# Trying substitutions in a minibinder against a Pvc16 N-terminal domain-containing protein

The target is a Pvc16 N-terminal domain-containing protein from unclassified Flavobacteriaceae.

Target sequence: MINNVIVSIADRLNEFIKSKLSISEDNVIVSGLLDANKNLNPEAENKLSVFLLNIEEDKVIKNINHQSSPGQNPQIIINLYVMFAAYFNPSNYIESLRYVSMVIEFFQNYSVFDSSNTPLLSDDVGKIYVEISNVSIKEVQDLWTNIGTSYVPSIAYKFKQLKFDGNVITEIISNIGD

Starting binder sequence: SMNDPMTPKQREQMANLALQLLASFQEQHKVPDSEFPKHAAKLMDILAKSKNIKEFMDAVIEYFEKLREEVKKAKAAQ

Computed backbone of the complex, before any changes:
């Protein structure tokens, strides 16, 4: 589910960018930020990389759902924090800003995603709500310091209301929280 | 929409974005940390004058285009 949500929304963003730039190349990738040597992934060079930052449980929606299904495990509602990072060399810094601007434009135009408007999104996901994440400059600086490379232009979004069976999400949260 | 007036939450988000973009620019182009306050002040002025996110991002891109040229000229004079 998590990979399908990220990949499907990134695919739709890729098509938006291709249309806006009148290009045929796929310049949006869903990729880990680092390779095995702790360097930026070489496949991300001069592209917009999309990757998961963090997962959180939405306790407000959980309280609402508590009332709905006696005798069954309640659904767990999670939110994803997803980074959009424009890794371009310094001579192309301005182009990286244009990519960040196009990401903002895309999510200003499209803030709700489901299988009817997002071809690769699974029918069983329901509606995913997307809003900009207010990540502080210190949080972003800490991320890039830990990566150990040049700070690249980036923006984070919150993908909301991923619904999981309670047994499945409990196992996932335990593995990530370590 | 990019053309809608910015909400107070969006203005805070754009302020944080602008500072992040400035920090990235200064690191990549070796701009001294001592210059951060003056560039940050200019970006906050741009934000205050922008009615919507489109105006803001267009002006931010223009600001960094000019700043890149200033950095190039300063390094060529050394």
């Amino acid at each position: 589910m998590i990979n399908n949500v990220i990949v499907s929304i990134a695919d739709r963003l890729n098509e938006f960018i291709k249309s806006k730039l009148s290009i045929s190349e796929d310049n949006v990738i869903v990729s880990g930020l680092l390779d095995a040597n702790k360097n930026l992934n070489p496949e991300a060079e001069n592209k917009l990389s999309v990757f998961l930052l963090n997962i959180e449980e939405d306790k407000v929606i959980k309280n609402i759902n508590h009332q709905s299904s006696p005798g069954q495990n309640p659904q767990i509602i999670i939110n994803l924090y997803v980074m959009f990072a424009a890794y371009f060399n310094p001579s192309n810094y301005i182009e990286s800003l244009r990519y960040v601007s196009m990401v903002i434009e895309f999510f200003q135009n499209y803030s709700v995603f489901d299988s009817s408007n997002t071809p690769l999104l699974s029918d069983d996901v329901g509606k995913i709500y997307v809003e900009i994440s207010n990540v502080s400059i210190k949080e972003v600086q800490d991320l890039w310091t830990n990566i150990g490379t040049s700070y690249v232009p980036s923006i984070a979004y919150k993908f909301k209301q991923l619904k999981f069976d309670g047994n499945v999400i409990t196992e996932i949260i335990s593995n990530i929280g370590d | 929409s990019m053309n809608d007036p910015m909400t107070p939450k969006q203005r805070e988000q754009m302020a944080n974005l602008a500072l992040q973009l400035l920090a990235s620019f200064q690191e990549q182009h070796k701009v001294p940390d001592s210059e951060f306050p003056k560039h940050a002040a200019k970006l906050m002025d741009i934000l205050a004058k922008s009615k919507n996110i489109k105006e803001f991002m267009d002006a931010v891109i223009e600001y960094f285009e000019k700043l890149r040229e200033e950095v190039k000229k300063a390094k060529a004079a050394q």

All structures and binding effects described here are computed predictions, not measurements.

## Trial 1: S1Q

S1Q is expected to leave affinity about the same. The binder's first residue gives up a backbone hydrogen bond to target Q108, and the glutamine only grazes Q108 and N109, suggesting that this bond matters little. The starting sequence remains the best design so far.

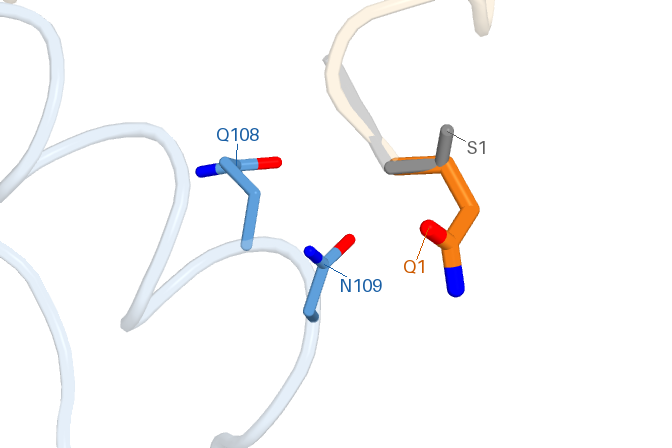
S1Q near target Q108 and N109, with the old side chain gray, the new one orange and target residues blue. Only one of the repeated predictions is pictured each time, with dashes for its possible hydrogen bonds; the discussion ignores those that don't recur across predictions.

## Trial 2: A23S and I61Q

Together, A23S and I61Q are expected to reduce affinity sharply. Binder A23 lies against target Y151, and I61 against L97 and R98. Both substitutions add polarity to these contacts, but the variant cannot be placed reliably on the target, so the cause is uncertain. Neither is kept.

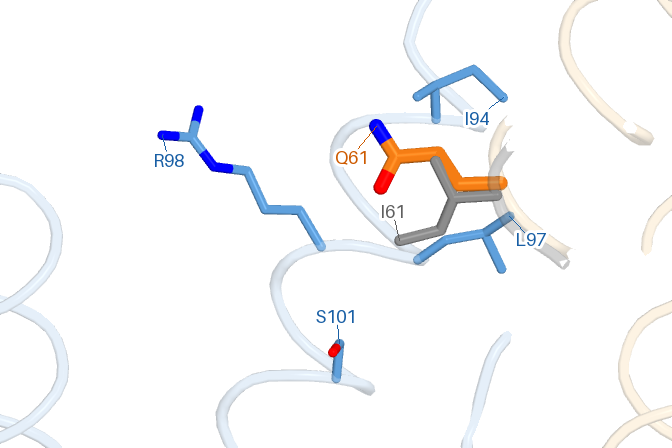
I61Q with target I94, L97, R98 and S101.

## Trial 3: M57A

A large drop in affinity is expected from M57A, which is discarded. The methionine reaches from the binder's third helix to target S101 and I104. No dependable binding arrangement emerges for the variant, but alanine is plausibly too short to fill that space.

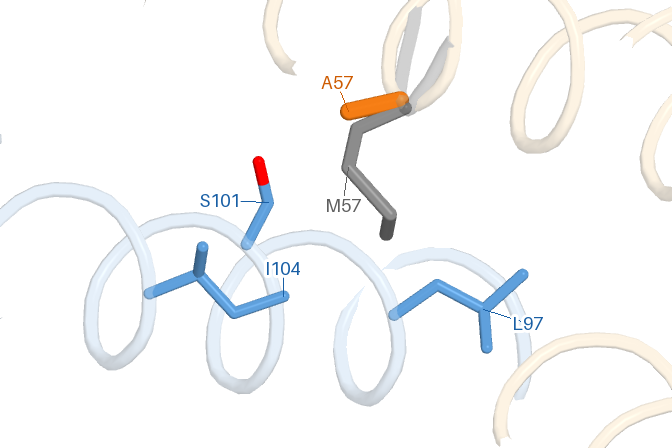
M57A laid onto the earlier design's pose, with target L97, S101 and I104.

## Trial 4: L21I and F25L

L21I with F25L is expected to reduce affinity greatly, and both are dropped. In the binder's first helix, I21 still meets target L97 but loses the leucine's contact with P153 and its backbone hydrogen bond to Y93. L25 still touches Y93, now without an aromatic ring. Binder Q28 and H29 also let go of target P90.

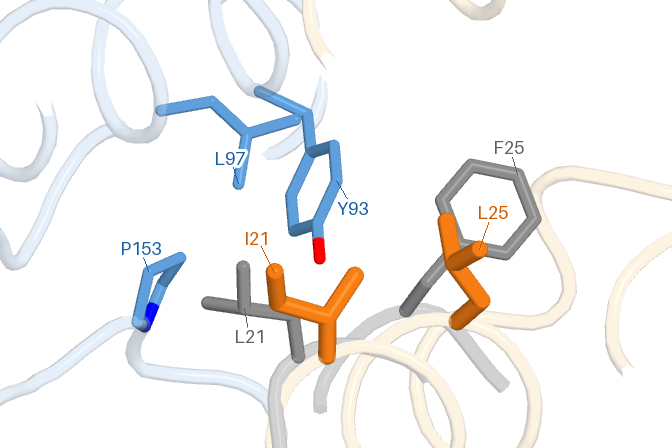
L21I and F25L with target Y93, L97 and P153.

## Trial 5: I61L and F64M

Expected affinity falls steeply with I61L and F64M, so neither stays. Both residues keep their target partners: L97 and R98 for position 61, Y93 and L97 for 64. However, binder E65 loses its salt bridge to target R98, and L17 leaves target V100. Shape may matter here as well as hydrophobicity.

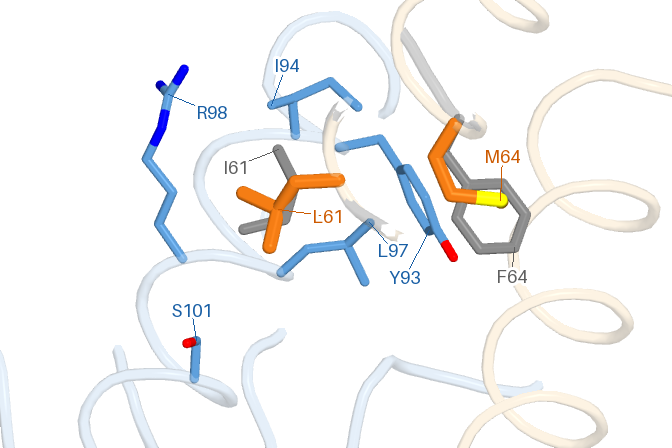
I61L and F64M with target Y93, I94, L97, R98 and S101.

## Trial 6: F25D

F25D is expected to reduce affinity and is set aside. Phenylalanine rests against target Y93, whereas the short, charged aspartate only brushes Y93, S150 and Y151. Binder E27 also loses its hold on target S150 and Y151. The ring probably helps seat this end of the helix.

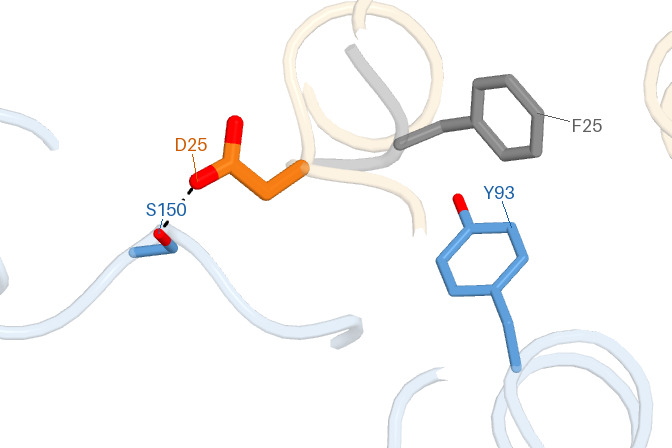
F25D with target Y93 and S150.

## Trial 7: S24N and Q28Y

The pair S24N and Q28Y is expected to lower affinity and is not kept. N24 retains the serine's hydrogen bond to the target Y151 backbone and adds contacts with Y93, V152 and P153. Y28 stays against target P90 and Y93 but lacks the glutamine's own bond to that backbone. This loss, or binder A23 and E27 slipping from Y151 and S150, may outweigh the gains.

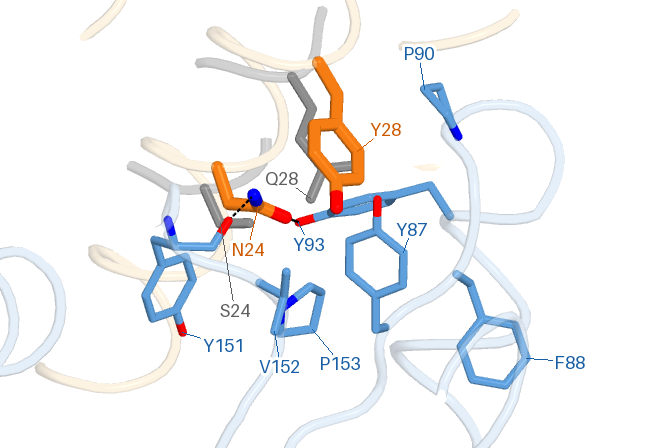
Q28Y and S24N with target F88, P90, Y93, Y151, V152 and P153.

## Trial 8: F64I

On its own, F64I is expected to reduce affinity, so phenylalanine stays. Isoleucine touches the same target residues, Y93 and L97, and the contacts offer little explanation. A flat ring may cover this patch better than a smaller, branched side chain.

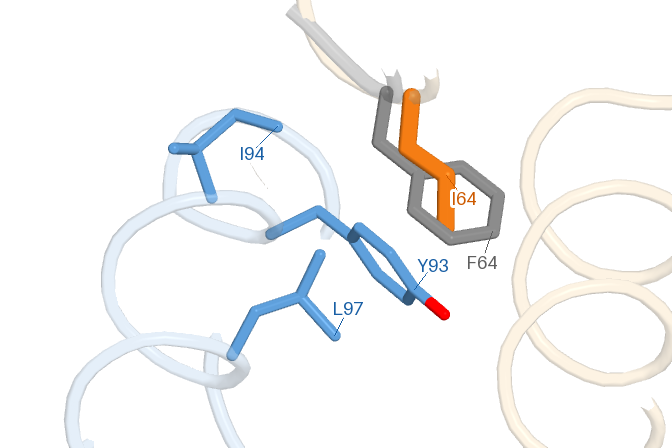
F64I with target Y93, I94 and L97.

## Trial 9: M2F and M57Y

Lower affinity is expected for M2F with M57Y, and both are left behind. F2, in the binder's opening loop, keeps the methionine's contacts with target I104, E105 and Q108. Y57 adds contacts with target L97 and V100, including a hydrogen bond to the L97 backbone. Yet binder L17 loses V100, so the tyrosine may be crowding a neighbor.

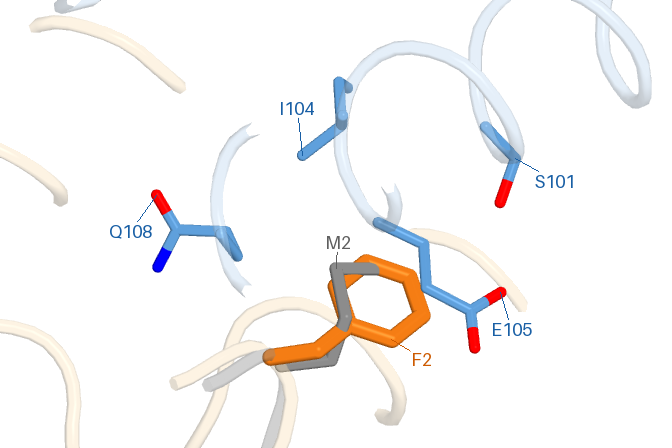
M2F with target S101, I104, E105 and Q108.

## Trial 10: L19T and F25V

L19T and F25V are expected to reduce affinity substantially, and neither is retained. Binder L19 only skims target I137, and threonine makes no lasting contact. V25 still meets target Y93, but binder S24 trades its hydrogen bond to the Y151 backbone for one to Y93. Losing the ring at 25 is again a suspect, though L19T may contribute.

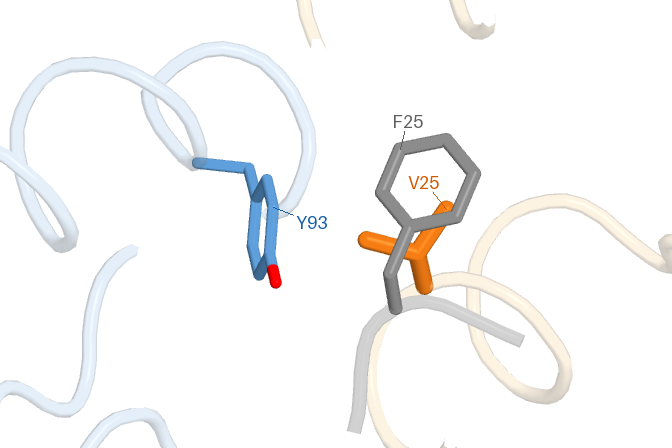
F25V with target Y93.

## Trial 11: S24N and I61L

Combining S24N and I61L is expected to reduce affinity by a wide margin, so both are dropped. L61 keeps target L97 and R98. N24 touches target Y151 and V152, but both it and binder E27 lose their hydrogen bonds to the Y151 backbone. The smaller serine may fit this loop better, although neither substitution is tested alone.

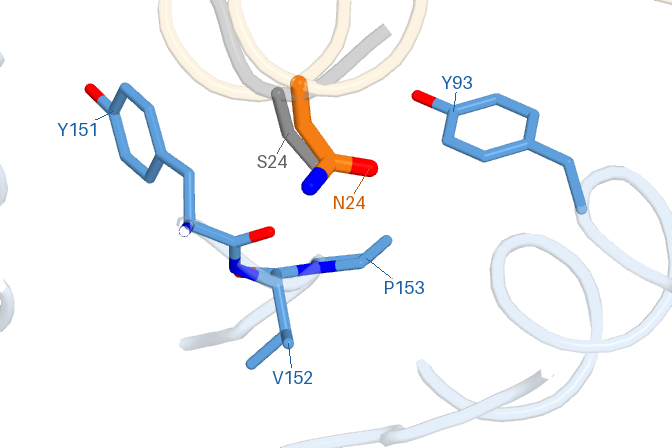
S24N with target Y93, Y151, V152 and P153.

## Trial 12: L17Y and Q20V

With L17Y and Q20V, affinity is expected to fall heavily, and the pair is discarded. Binder L17 sits against target V100, and Q20 against V140. Tyrosine may be too bulky or valine too short, but the variant's placement is too uncertain to tell.

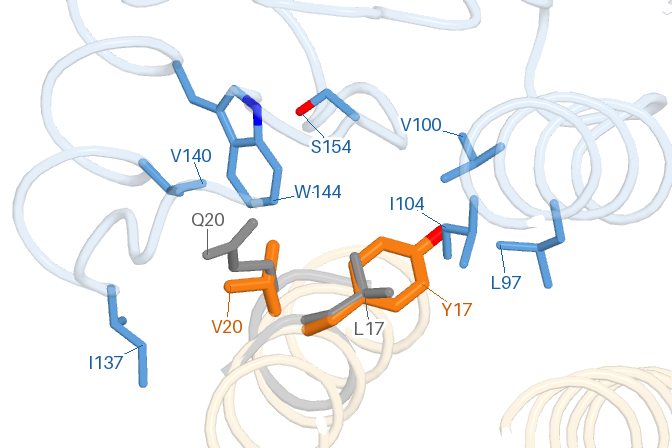
Q20V and L17Y with target L97, V100, I104, I137, V140, W144 and S154.

## Trial 13: I53Q

I53Q is expected to reduce affinity and is not adopted. On the binder's third helix, it exchanges a nonpolar contact with target I104 for a hydrogen bond to Q108. Water competes for such bonds, which may make this a poor trade.

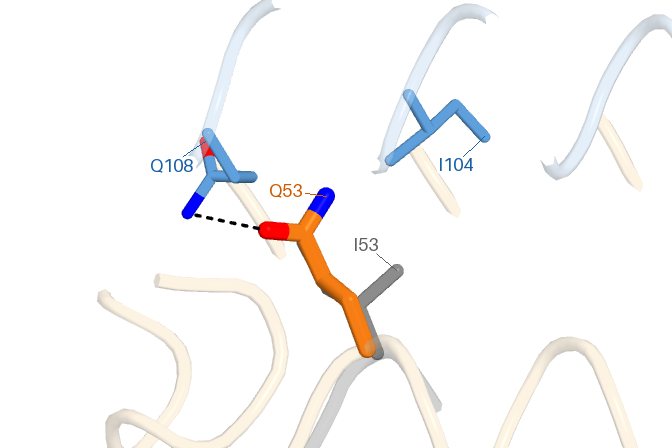
I53Q with target I104 and Q108.

## Trial 14: H29Q and K54R

H29Q and K54R together are expected to enhance affinity. Q29 preserves the histidine's hydrogen bond to the target P90 backbone while releasing Y93. Binder K54 has no persistent partner, but arginine forms a salt bridge with target E105, despite the positive charge of target K20 nearby. That bridge is a plausible source of the gain, though the effects are not separated. Both carry forward in the best design so far.

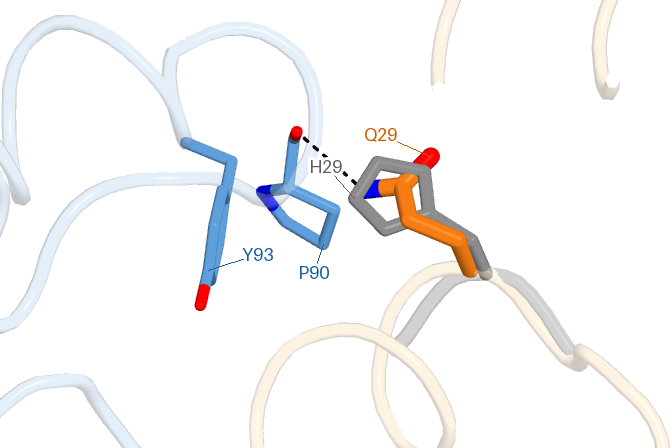
H29Q with target P90 and Y93.

## Trial 15: Q20F and L21F

Expected affinity rises with Q20F and L21F, and both join the best design so far. F20 gives up the glutamine's hydrogen bonds to target V135 and Y151 but spreads its contacts from I137 and V140 to Q141, W144, Y151 and V152. F21 keeps the leucine's contacts with target Y93, L97 and P153 and adds V100. The rings probably bury more of this largely hydrophobic surface, though their shares are unknown.

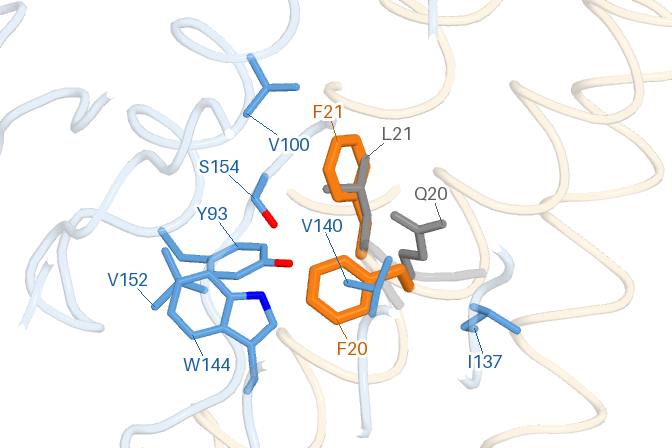
Q20F and L21F with target Y93, V100, I137, V140, W144, V152 and S154.

## Trial 16: Q28L and R54K

Q28L with R54K is expected to reduce affinity, so Q28 and R54 remain. Leucine touches target P90 and Y93 but, like tyrosine earlier, lacks the glutamine's hydrogen bond to the Y151 backbone. Returning to lysine removes the salt bridge with target E105. Either loss could account for the decline.

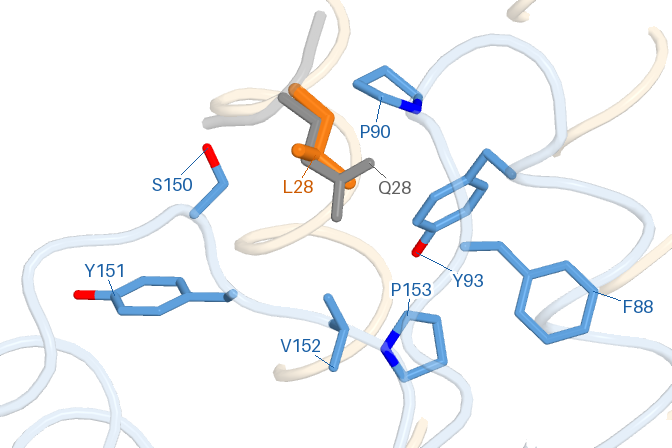
Q28L with target F88, P90, Y93, S150, Y151, V152 and P153.

## Trial 17: E27Q

E27Q is expected to enhance affinity and enters the best design so far. Glutamine keeps the contacts with target S150 and Y151, including the hydrogen bond to the Y151 backbone, while binder S24 gains a bond to target Y93. A neutral amide may be easier to bury against this uncharged loop than a carboxylate.

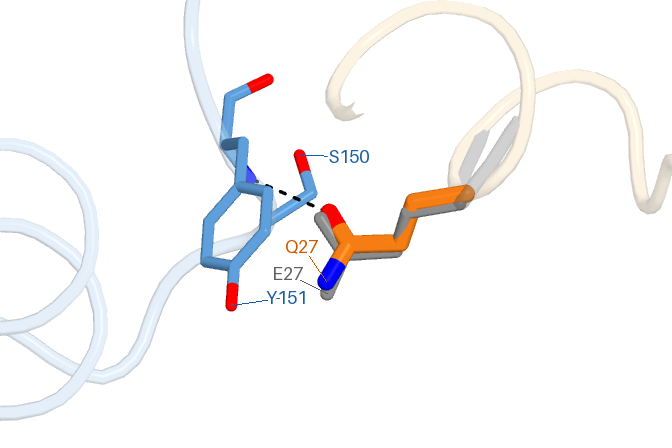
E27Q with target S150 and Y151.

## Trial 18: M57K and F64Y

M57K and F64Y are expected to reduce affinity severely, and neither is kept. Lysine brings a charge to where methionine meets target S101 and I104, and tyrosine adds a hydroxyl to the ring beside target L97. Burying either could be costly, but there is no trustworthy model of the complex to check.

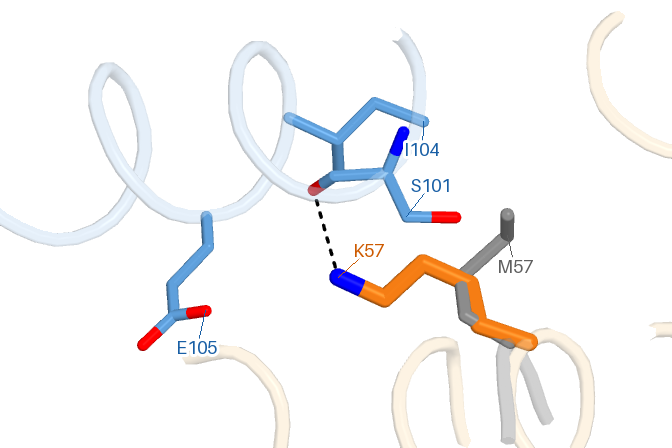
M57K with target S101, I104 and E105.

## The final design

The best design overall carries Q20F, L21F, E27Q, H29Q and K54R. Its predicted affinity is far higher than the starting design's, and its interface is modelled with confidence.

Final binder sequence: SMNDPMTPKQREQMANLALFFLASFQQQQKVPDSEFPKHAAKLMDILAKSKNIREFMDAVIEYFEKLREEVKKAKAAQ

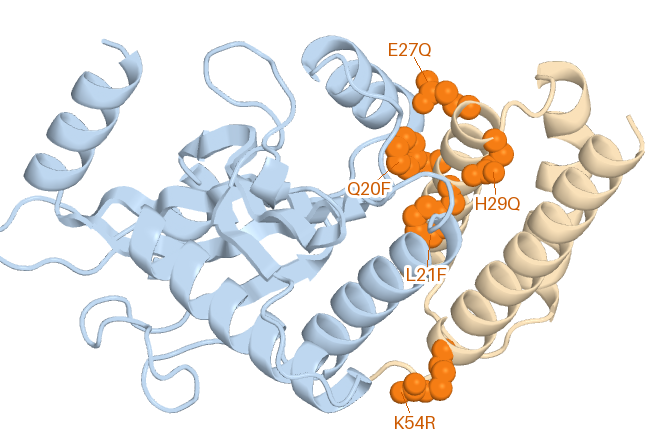
The final complex, with the target pale blue, the binder pale orange and side chains that differ from the start as orange spheres.

## What this target wants from a binder

The predictions favor a hydrophobic core supplied by two binder helices. On the first, phenylalanines at 20 and 21, tested as a pair, cover the target's V140 and W144 region and its L97, V100 and P153 patch, while F25 meets Y93. On the third, they favor I53, M57 against target S101 and I104, and I61 and F64 against L97. The evidence for I61 comes only from paired substitutions.

Around this core, they favor neutral hydrogen-bonding side chains: binder S24, Q27 and Q28 for the target Y151 backbone, and Q29 for the P90 backbone. Charge appears to suit positions with an opposite partner, as with binder R54 and target E105, or binder E65 and target R98.

The predictions argue against removing the rings at 25 or 64, shrinking M57, making position 53 polar, or giving up Q28's hydrogen bond. Added contacts alone are a poor guide, since the variants combining N24 with Y28, and F2 with Y57, gain contacts at those sites yet lose expected affinity.